# Substitutions in a helical minibinder against lactoylglutathione lyase

A phenylalanine in a loop is the only aromatic residue at this site on a Flavobacteriaceae lactoylglutathione lyase. The rest of the site takes in a helix bearing both charged and hydrophobic side chains, some strand residues and further stretches of loop.

Target sequence: MMKKIIILFALVLLMQSYGQENGPNFNFTFDHQSLVVTKLRETGDFYKNVFGFEEIPHPEKKLGFRWFSIYGNSQLHLIKKDIVEFKKDKSIHLCLAIGSLEKFIEHLIKNNIDFYDWPGNKGSVTDRADGVKQIYIQDPEGYWIEINTATHKS

Starting binder, 89 residues: QFEITPNMTPQQRQIAKVLERMKRSRKRRRRAARRRARSSRGSRSGRSAEEQAQAQQQQEEADAALERIAEILREQAQQRASSSSSSSQ

A model of the two together, with the target as the first chain:
Amino acid sequence: MMKKIIILFALVLLMQSYGQENGPNFNFTFDHQSLVVTKLRETGDFYKNVFGFEEIPHPEKKLGFRWFSIYGNSQLHLIKKDIVEFKKDKSIHLCLAIGSLEKFIEHLIKNNIDFYDWPGNKGSVTDRADGVKQIYIQDPEGYWIEINTATHKS
Amino acid sequence: QFEITPNMTPQQRQIAKVLERMKRSRKRRRRAARRRARSSRGSRSGRSAEEQAQAQQQQEEADAALERIAEILREQAQQRASSSSSSSQ
Repeated sequence: MMKKIIILFALVLLMQSYGQENGPNFNFTFDHQSLVVTKLRETGDFYKNVFGFEEIPHPEKKLGFRWFSIYGNSQLHLIKKDIVEFKKDKSIHLCLAIGSLEKFIEHLIKNNIDFYDWPGNKGSVTDRADGVKQIYIQDPEGYWIEINTATHKS
Repeated sequence: QFEITPNMTPQQRQIAKVLERMKRSRKRRRRAARRRARSSRGSRSGRSAEEQAQAQQQQEEADAALERIAEILREQAQQRASSSSSSSQ
């Protein structure tokens, strides 16, 4: 009697695991982030010099656009506008993972760029419960960027 | 050791505390990896030699960066102390 109940319970747990693995799969990949900026030259130079993103030509070579390669096929697109009227809330941010956060912090310090933890303490790092470390910086337009040590199995 | 000195700004002191935590965390991971390596004799890991070398290089680079940051903070504090003490011809 008890062995049959234990076996049934184990089978239910196994079926629950199977259900979670059988969801739809469309194989999305990240293509780009787009940002509207009033300071196109300064903001584009920031992404090139602070993050080392390679600038790539806009397909139509239009003025008022600066495009960058981030990693692989992913890109950052900056679009010039005369006025940007939305609040740069820290909860809305681009996030980049890096193998050595310490090397990036060294780079920020050398360039006199302030960084913050999640609560807003300057010069501090947030330690997540899963062991990921993260910091936050702002670009010249005031957009928030998270840099962290996350690794995800792909 | 990331030593806090009297000439550091509040921001520099905060960074030094963070660096000490990161350094201790990396030491713990290194000791755990050495214990695991000793206890897994004859056992094959799921990680290739290339992945192990990459992980070791990343750890060494992070340790070196922590030491360079500590030196930068110390030099900045020393420069402030020197600028208050004299001017030389």

Every structure and every verdict on binding here was computed, and none was measured. Each mutant carried two binder substitutions and was compared with the best design so far. At first that was the starting binder, which the modelling could not place on the target with any confidence.

## L66F and I72V

The predicted effect of L66F and I72V on binding was negative. Both lay in the binder's second helix, where one introduced an aromatic ring and the other shortened a branched side chain. Neither parent nor mutant docked convincingly, so there were no contacts to explain the drop.

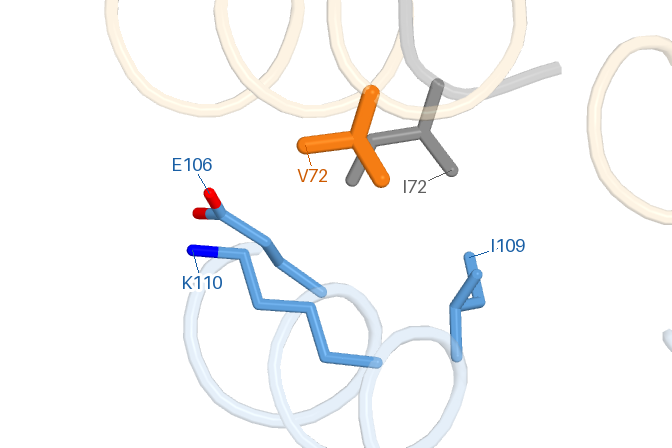
I72V near target E106, I109 and K110, with the old side chain in gray, the new one in orange and target residues in blue. Here and below, any dashes link polar atoms that lie close in one sampled model; the discussion ignores those that don't recur across predictions.

## R21H and R26K

R21H and R26K, in the first helix, were modelled as a probable impairment. Histidine gives up most of arginine's positive charge, while lysine keeps the charge but offers fewer hydrogen bonds. The placement remained uncertain, and neither substitution could be singled out.

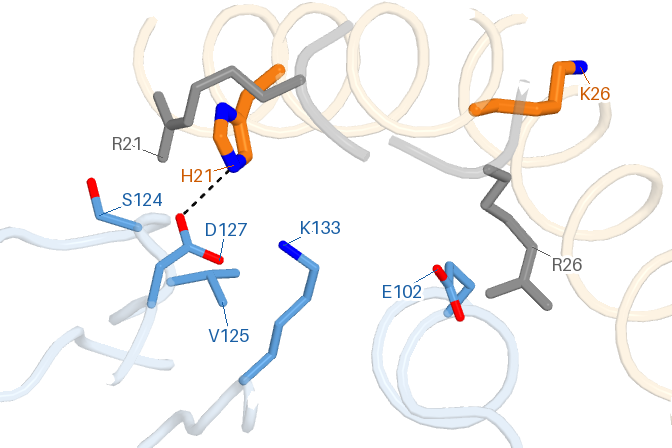
R21H and R26K with target E102, S124, V125, D127 and K133.

## A65L and I72N

The computed binding call for A65L and I72N was a loss. The pair added hydrophobic bulk at one point on the second helix and replaced it with a polar amide at another. No dependable interface emerged to show which mattered.

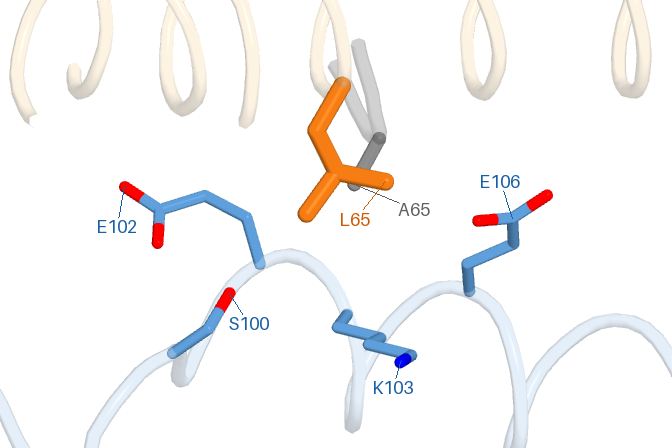
A65L with target S100, E102, K103 and E106.

## Q11H and R68I

Our calculations indicated that Q11H and R68I disfavored complex formation. The first helix acquired an imidazole, and the second traded a positive charge for a branched hydrocarbon. Without a settled binding mode, the cause stayed obscure.

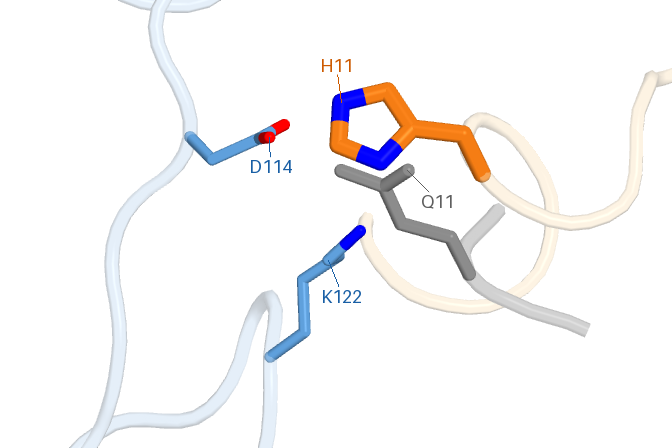
Q11H with target D114 and K122.

## R29K and I72R

R29K and I72R had a negative predicted effect on binding. The first was a conservative exchange in the first helix, and the second added a charge to an already arginine-rich binder. This was the third replacement of I72 to fare worse, though each had come with another substitution and none with a trustworthy pose.

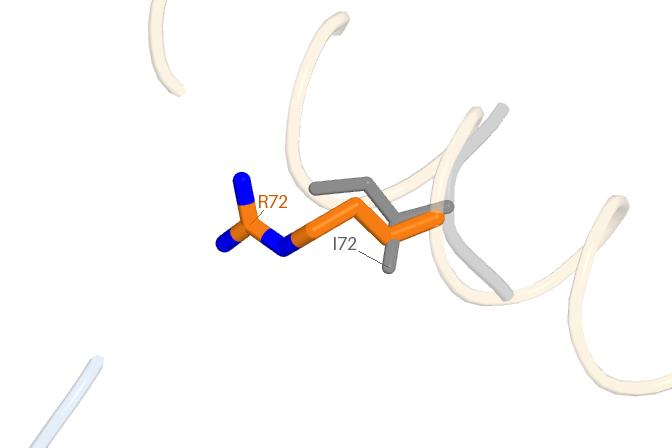
I72R, with the old binder laid onto the new pose and no target residue close enough to draw.

## Q11M and I15L

Q11M and I15L were modelled as a probable wash. Methionine made position 11 more hydrophobic, and leucine merely rearranged the branching at position 15. These first-helix changes left the binder without a defined place on the target.

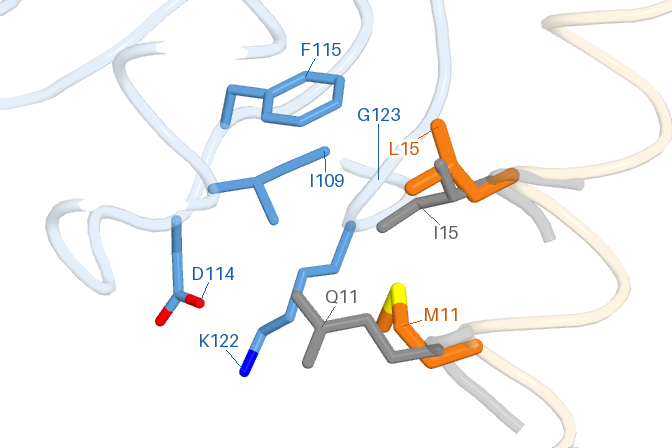
I15L and Q11M with target I109, D114, F115, K122 and G123.

## A65V and Q79E

The computed call for A65V and Q79E was a loss of binding. Valine is less comfortable in a helix than alanine, and glutamate added a negative charge farther along the second helix. The docking was again too uncertain to offer an explanation, and the starting sequence remained the best design so far.

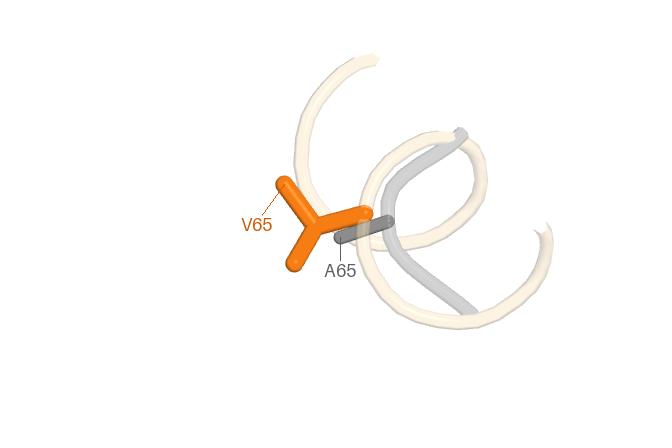
A65V, with the old binder laid onto the new pose and no target residue near enough to show.

## I15T and Q58D

Our calculations indicated that I15T and Q58D strongly favored complex formation, and for the first time the binder took up a well-defined position. T15, in the first helix, hydrogen bonded to the backbone of target G123. D58, in the second, lay against target G99.

Both target residues are loop glycines, whose lack of a side chain leaves the backbone accessible to a short polar neighbor. Threonine brings a hydroxyl that neither isoleucine nor leucine could offer, which may have helped fix the first helix in place. The credit could not be divided, however, and both substitutions were carried forward.

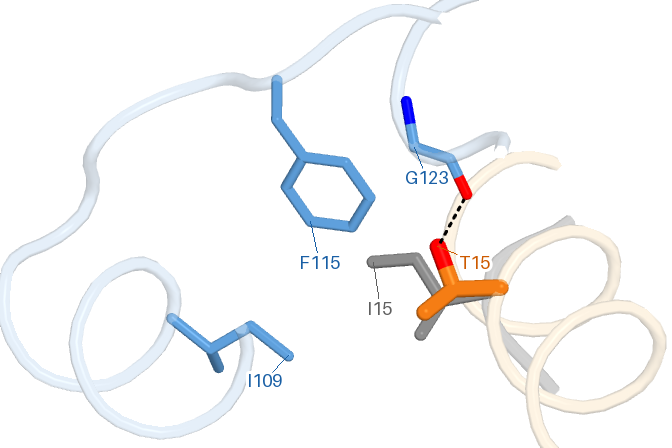
I15T with target I109, F115 and G123.

## M22R and E61Y

The predicted effect of M22R and E61Y on binding was strongly negative, and the defined pose disappeared. From the first helix, M22 had nestled among target L101, E102, V125 and K133. From the second, E61 had rested against target K103 and formed a salt bridge with it.

Arginine would bring a charge into a partly hydrophobic patch beside a lysine, and tyrosine could not replace the ion pair. Either might have caused the collapse.

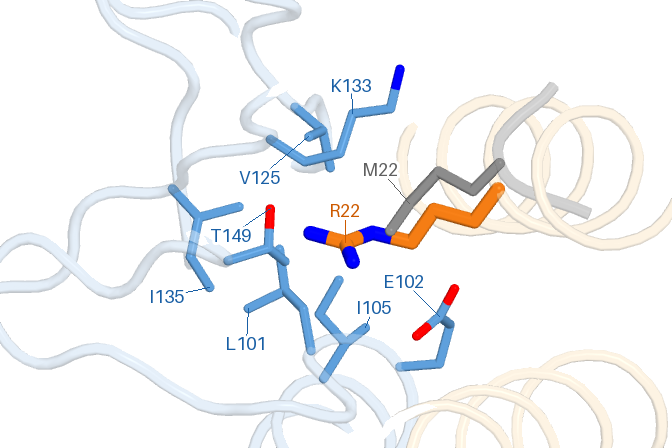
M22R, with the mutant laid onto the earlier design's pose, among target L101, E102, I105, V125, K133, I135 and T149.

## Q14K and E61Y

Q14K and E61Y were modelled as a probable impairment, and a large one, again with no reliable pose. Binder Q14 had only grazed target S124, so it had little contact to lose. Since both collapsed mutants shared E61Y, the broken salt bridge to target K103 became the leading suspect, although E61Y was never tested alone.

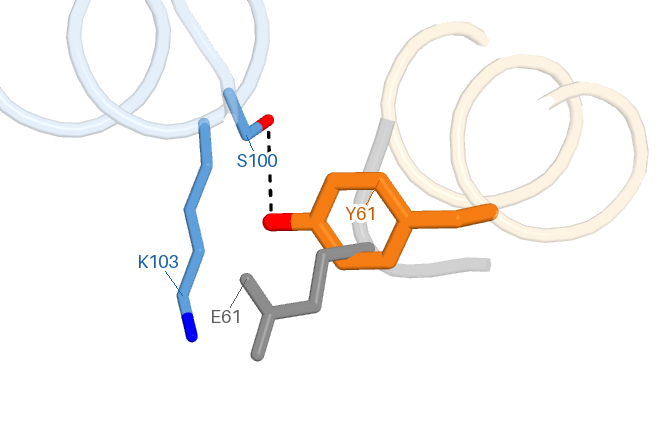
E61Y with target S100 and K103.

## Q11A and S25D

The computed binding call for Q11A and S25D was a large gain. Both sat in the first helix. Alanine at 11 still packed against target K122, as glutamine had. S25 had just brushed target K133, whereas D25 packed against that lysine and formed a salt bridge with it. Binder Q14 also settled onto target S124 and hydrogen bonded to it.

The new ion pair was the most plausible source of the gain, though the alanine may have contributed. Any benefit came despite two like-charge approaches, binder D25 near target D127 and binder R21 near target K133. This mutant became the best design so far.

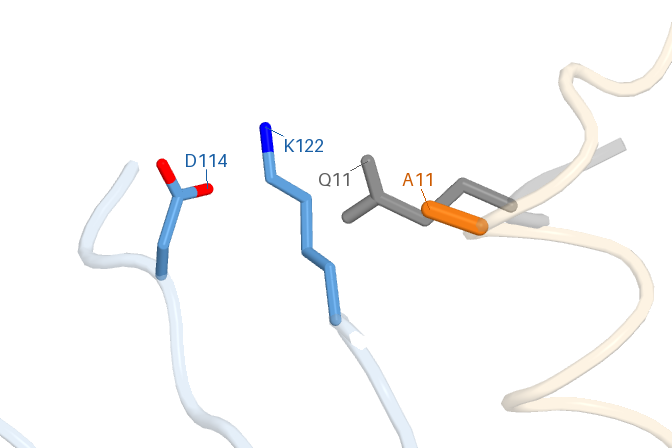
Q11A with target D114 and K122.

## I69S and S87L

Our calculations indicated that I69S and S87L were about neutral toward complex formation. In the second helix, I69 had packed against target I105, E106 and I109, and serine made only glancing contact with these and E102. Position 87 had no consistent partner in either form.

The rest of the binder adjusted. I72 and L73 reached target I109, and M22 shifted from target L101 and V125 to I105, while R26 lost its hydrogen bond to the target's G99 backbone. The neighbors may have compensated by covering the hydrophobic surface that I69 vacated. Neither substitution was kept.

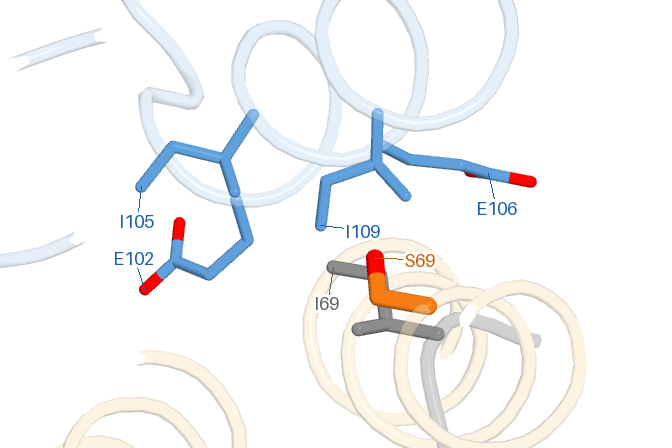
I69S with target E102, I105, E106 and I109.

## Q59G and R68Q

The predicted effect of Q59G and R68Q, both in the second helix, was negative. R68 had packed against target E106 and formed a salt bridge with it, while lying close to the like charge of target K110. Glutamine kept the packing but lost both charge interactions.

The salt bridge may have been worth more than the repulsion cost. Position 59 made no lasting contact before or after, but glycine tends to loosen a helix and could also have done harm.

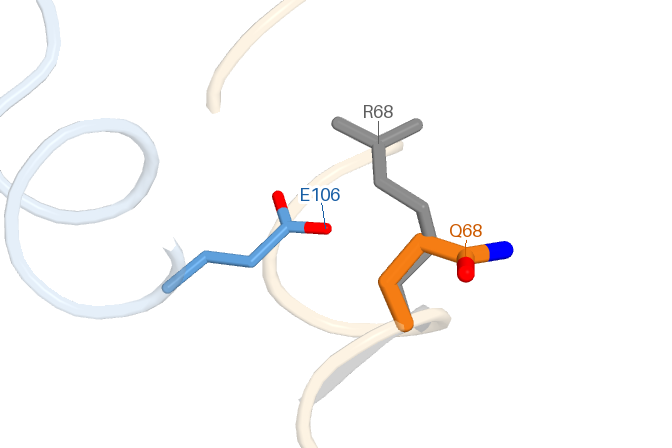
R68Q with target E106.

## V18S and R80Q

V18S and R80Q were modelled as a probable improvement. In the first helix, V18 had simply packed against target V125. Serine preserved that contact and added a hydrogen bond to the V125 backbone. Binder T15 also came to rest on target F115, although Q14 lost its hydrogen bond to target S124.

Position 80, in the second helix, had no regular contact as either residue, so the serine was the likelier cause. As at position 15, a small hydroxyl side chain seemed to suit the exposed backbone of this loop. Both substitutions entered the best design so far.

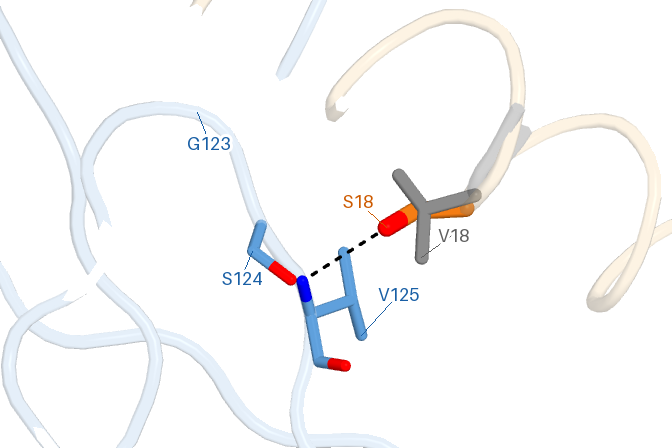
V18S with target G123, S124 and V125.

## R26Y and A65Q

The computed call for R26Y and A65Q was a large loss of binding. R26 had tied the first helix to the target through a salt bridge with E102 and a hydrogen bond to the G99 backbone. Tyrosine packed against E102 and hydrogen bonded to it, but reproduced neither original link. On the second helix, A65 had fitted against target E102, K103 and E106, and glutamine retained only E102.

Binder I69 and I72 picked up contacts with target E102 and E106, respectively. Meanwhile binder M22 left target V125, D58 left G99, and E51 lost its salt bridge to K153. Lost charge at 26 and added bulk at 65 could each have unseated the helices.

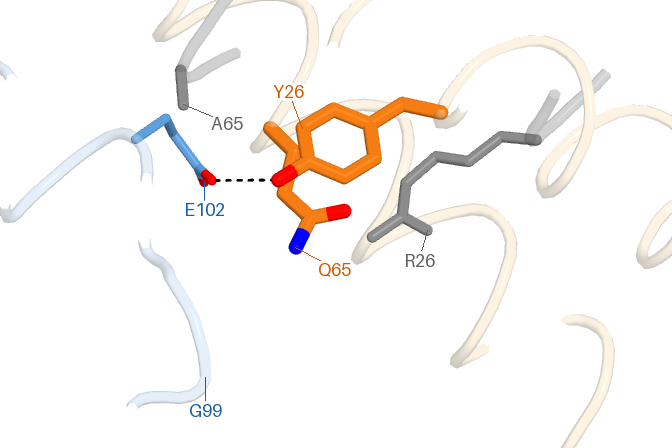
A65Q and R26Y, with the old binder laid onto the new pose, beside target G99 and E102.

## Q14L and A65V

Our calculations indicated that Q14L and A65V disfavored complex formation. Leucine packed against target S124, as glutamine had. Valine at 65 kept target E102 and K103 but lost E106. Along the same helix, binder E51 lost its salt bridge to target K153, D58 came away from G99, and E61 no longer packed on K103.

Leucine, glutamine and valine at 65 had all appeared in poorer mutants. I would infer that alanine let the two proteins' helices sit close together, although every replacement came with a second substitution. Neither change was retained.

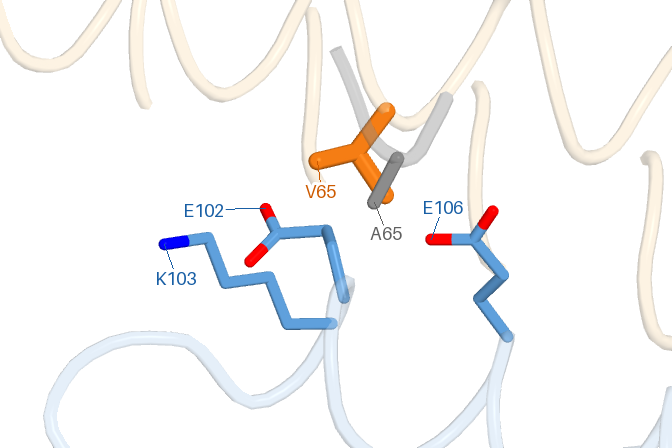
A65V with target E102, K103 and E106.

## What the predictions favor

The best design overall carried Q11A, I15T, V18S, S25D, Q58D and R80Q. It had a confidently modelled interface and was predicted to bind far better than the starting sequence.

Final binder: QFEITPNMTPAQRQTAKSLERMKRDRKRRRRAARRRARSSRGSRSGRSAEEQAQAQQDQEEADAALERIAEILREQAQQQASSSSSSSQ

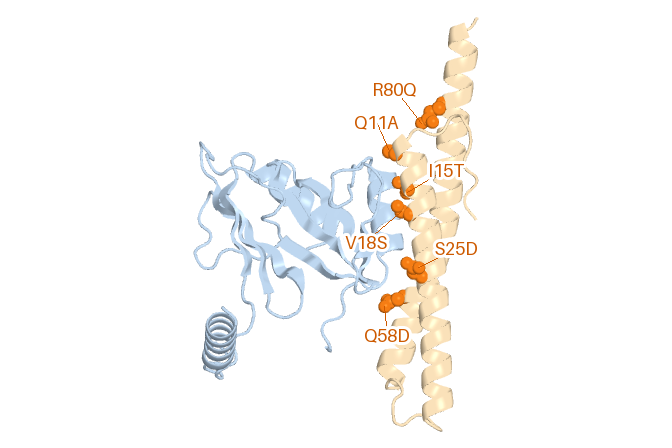
The whole final complex, with the target in pale blue, the binder in pale orange and side chains that differ from the start as orange spheres.

Along the target's K122 to V125 loop, the predictions favor small binder side chains. Threonine at 15 and serine at 18 hydrogen bonded to the backbones of G123 and V125, with the threonine also touching F115, and alanine sufficed at 11. Beside them, methionine at 22 covered target L101 and V125.

Around that core, the models favor complementary charges. Binder R21 paired with target D127, D25 with K133, R26 with E102, E51 with K153, E61 with K103 and R68 with E106. Against the target's helix and the loop leading into it, they favor a short aspartate at 58 and alanine at 65. Isoleucine at 69 covered target I105 and I109, though serine was tolerated there.

The changes to avoid appear to be a charge at 22, a larger side chain at 65, and uncharged replacements at 26, 61 or 68. Each of these cautions is an inference from paired substitutions in computed complexes.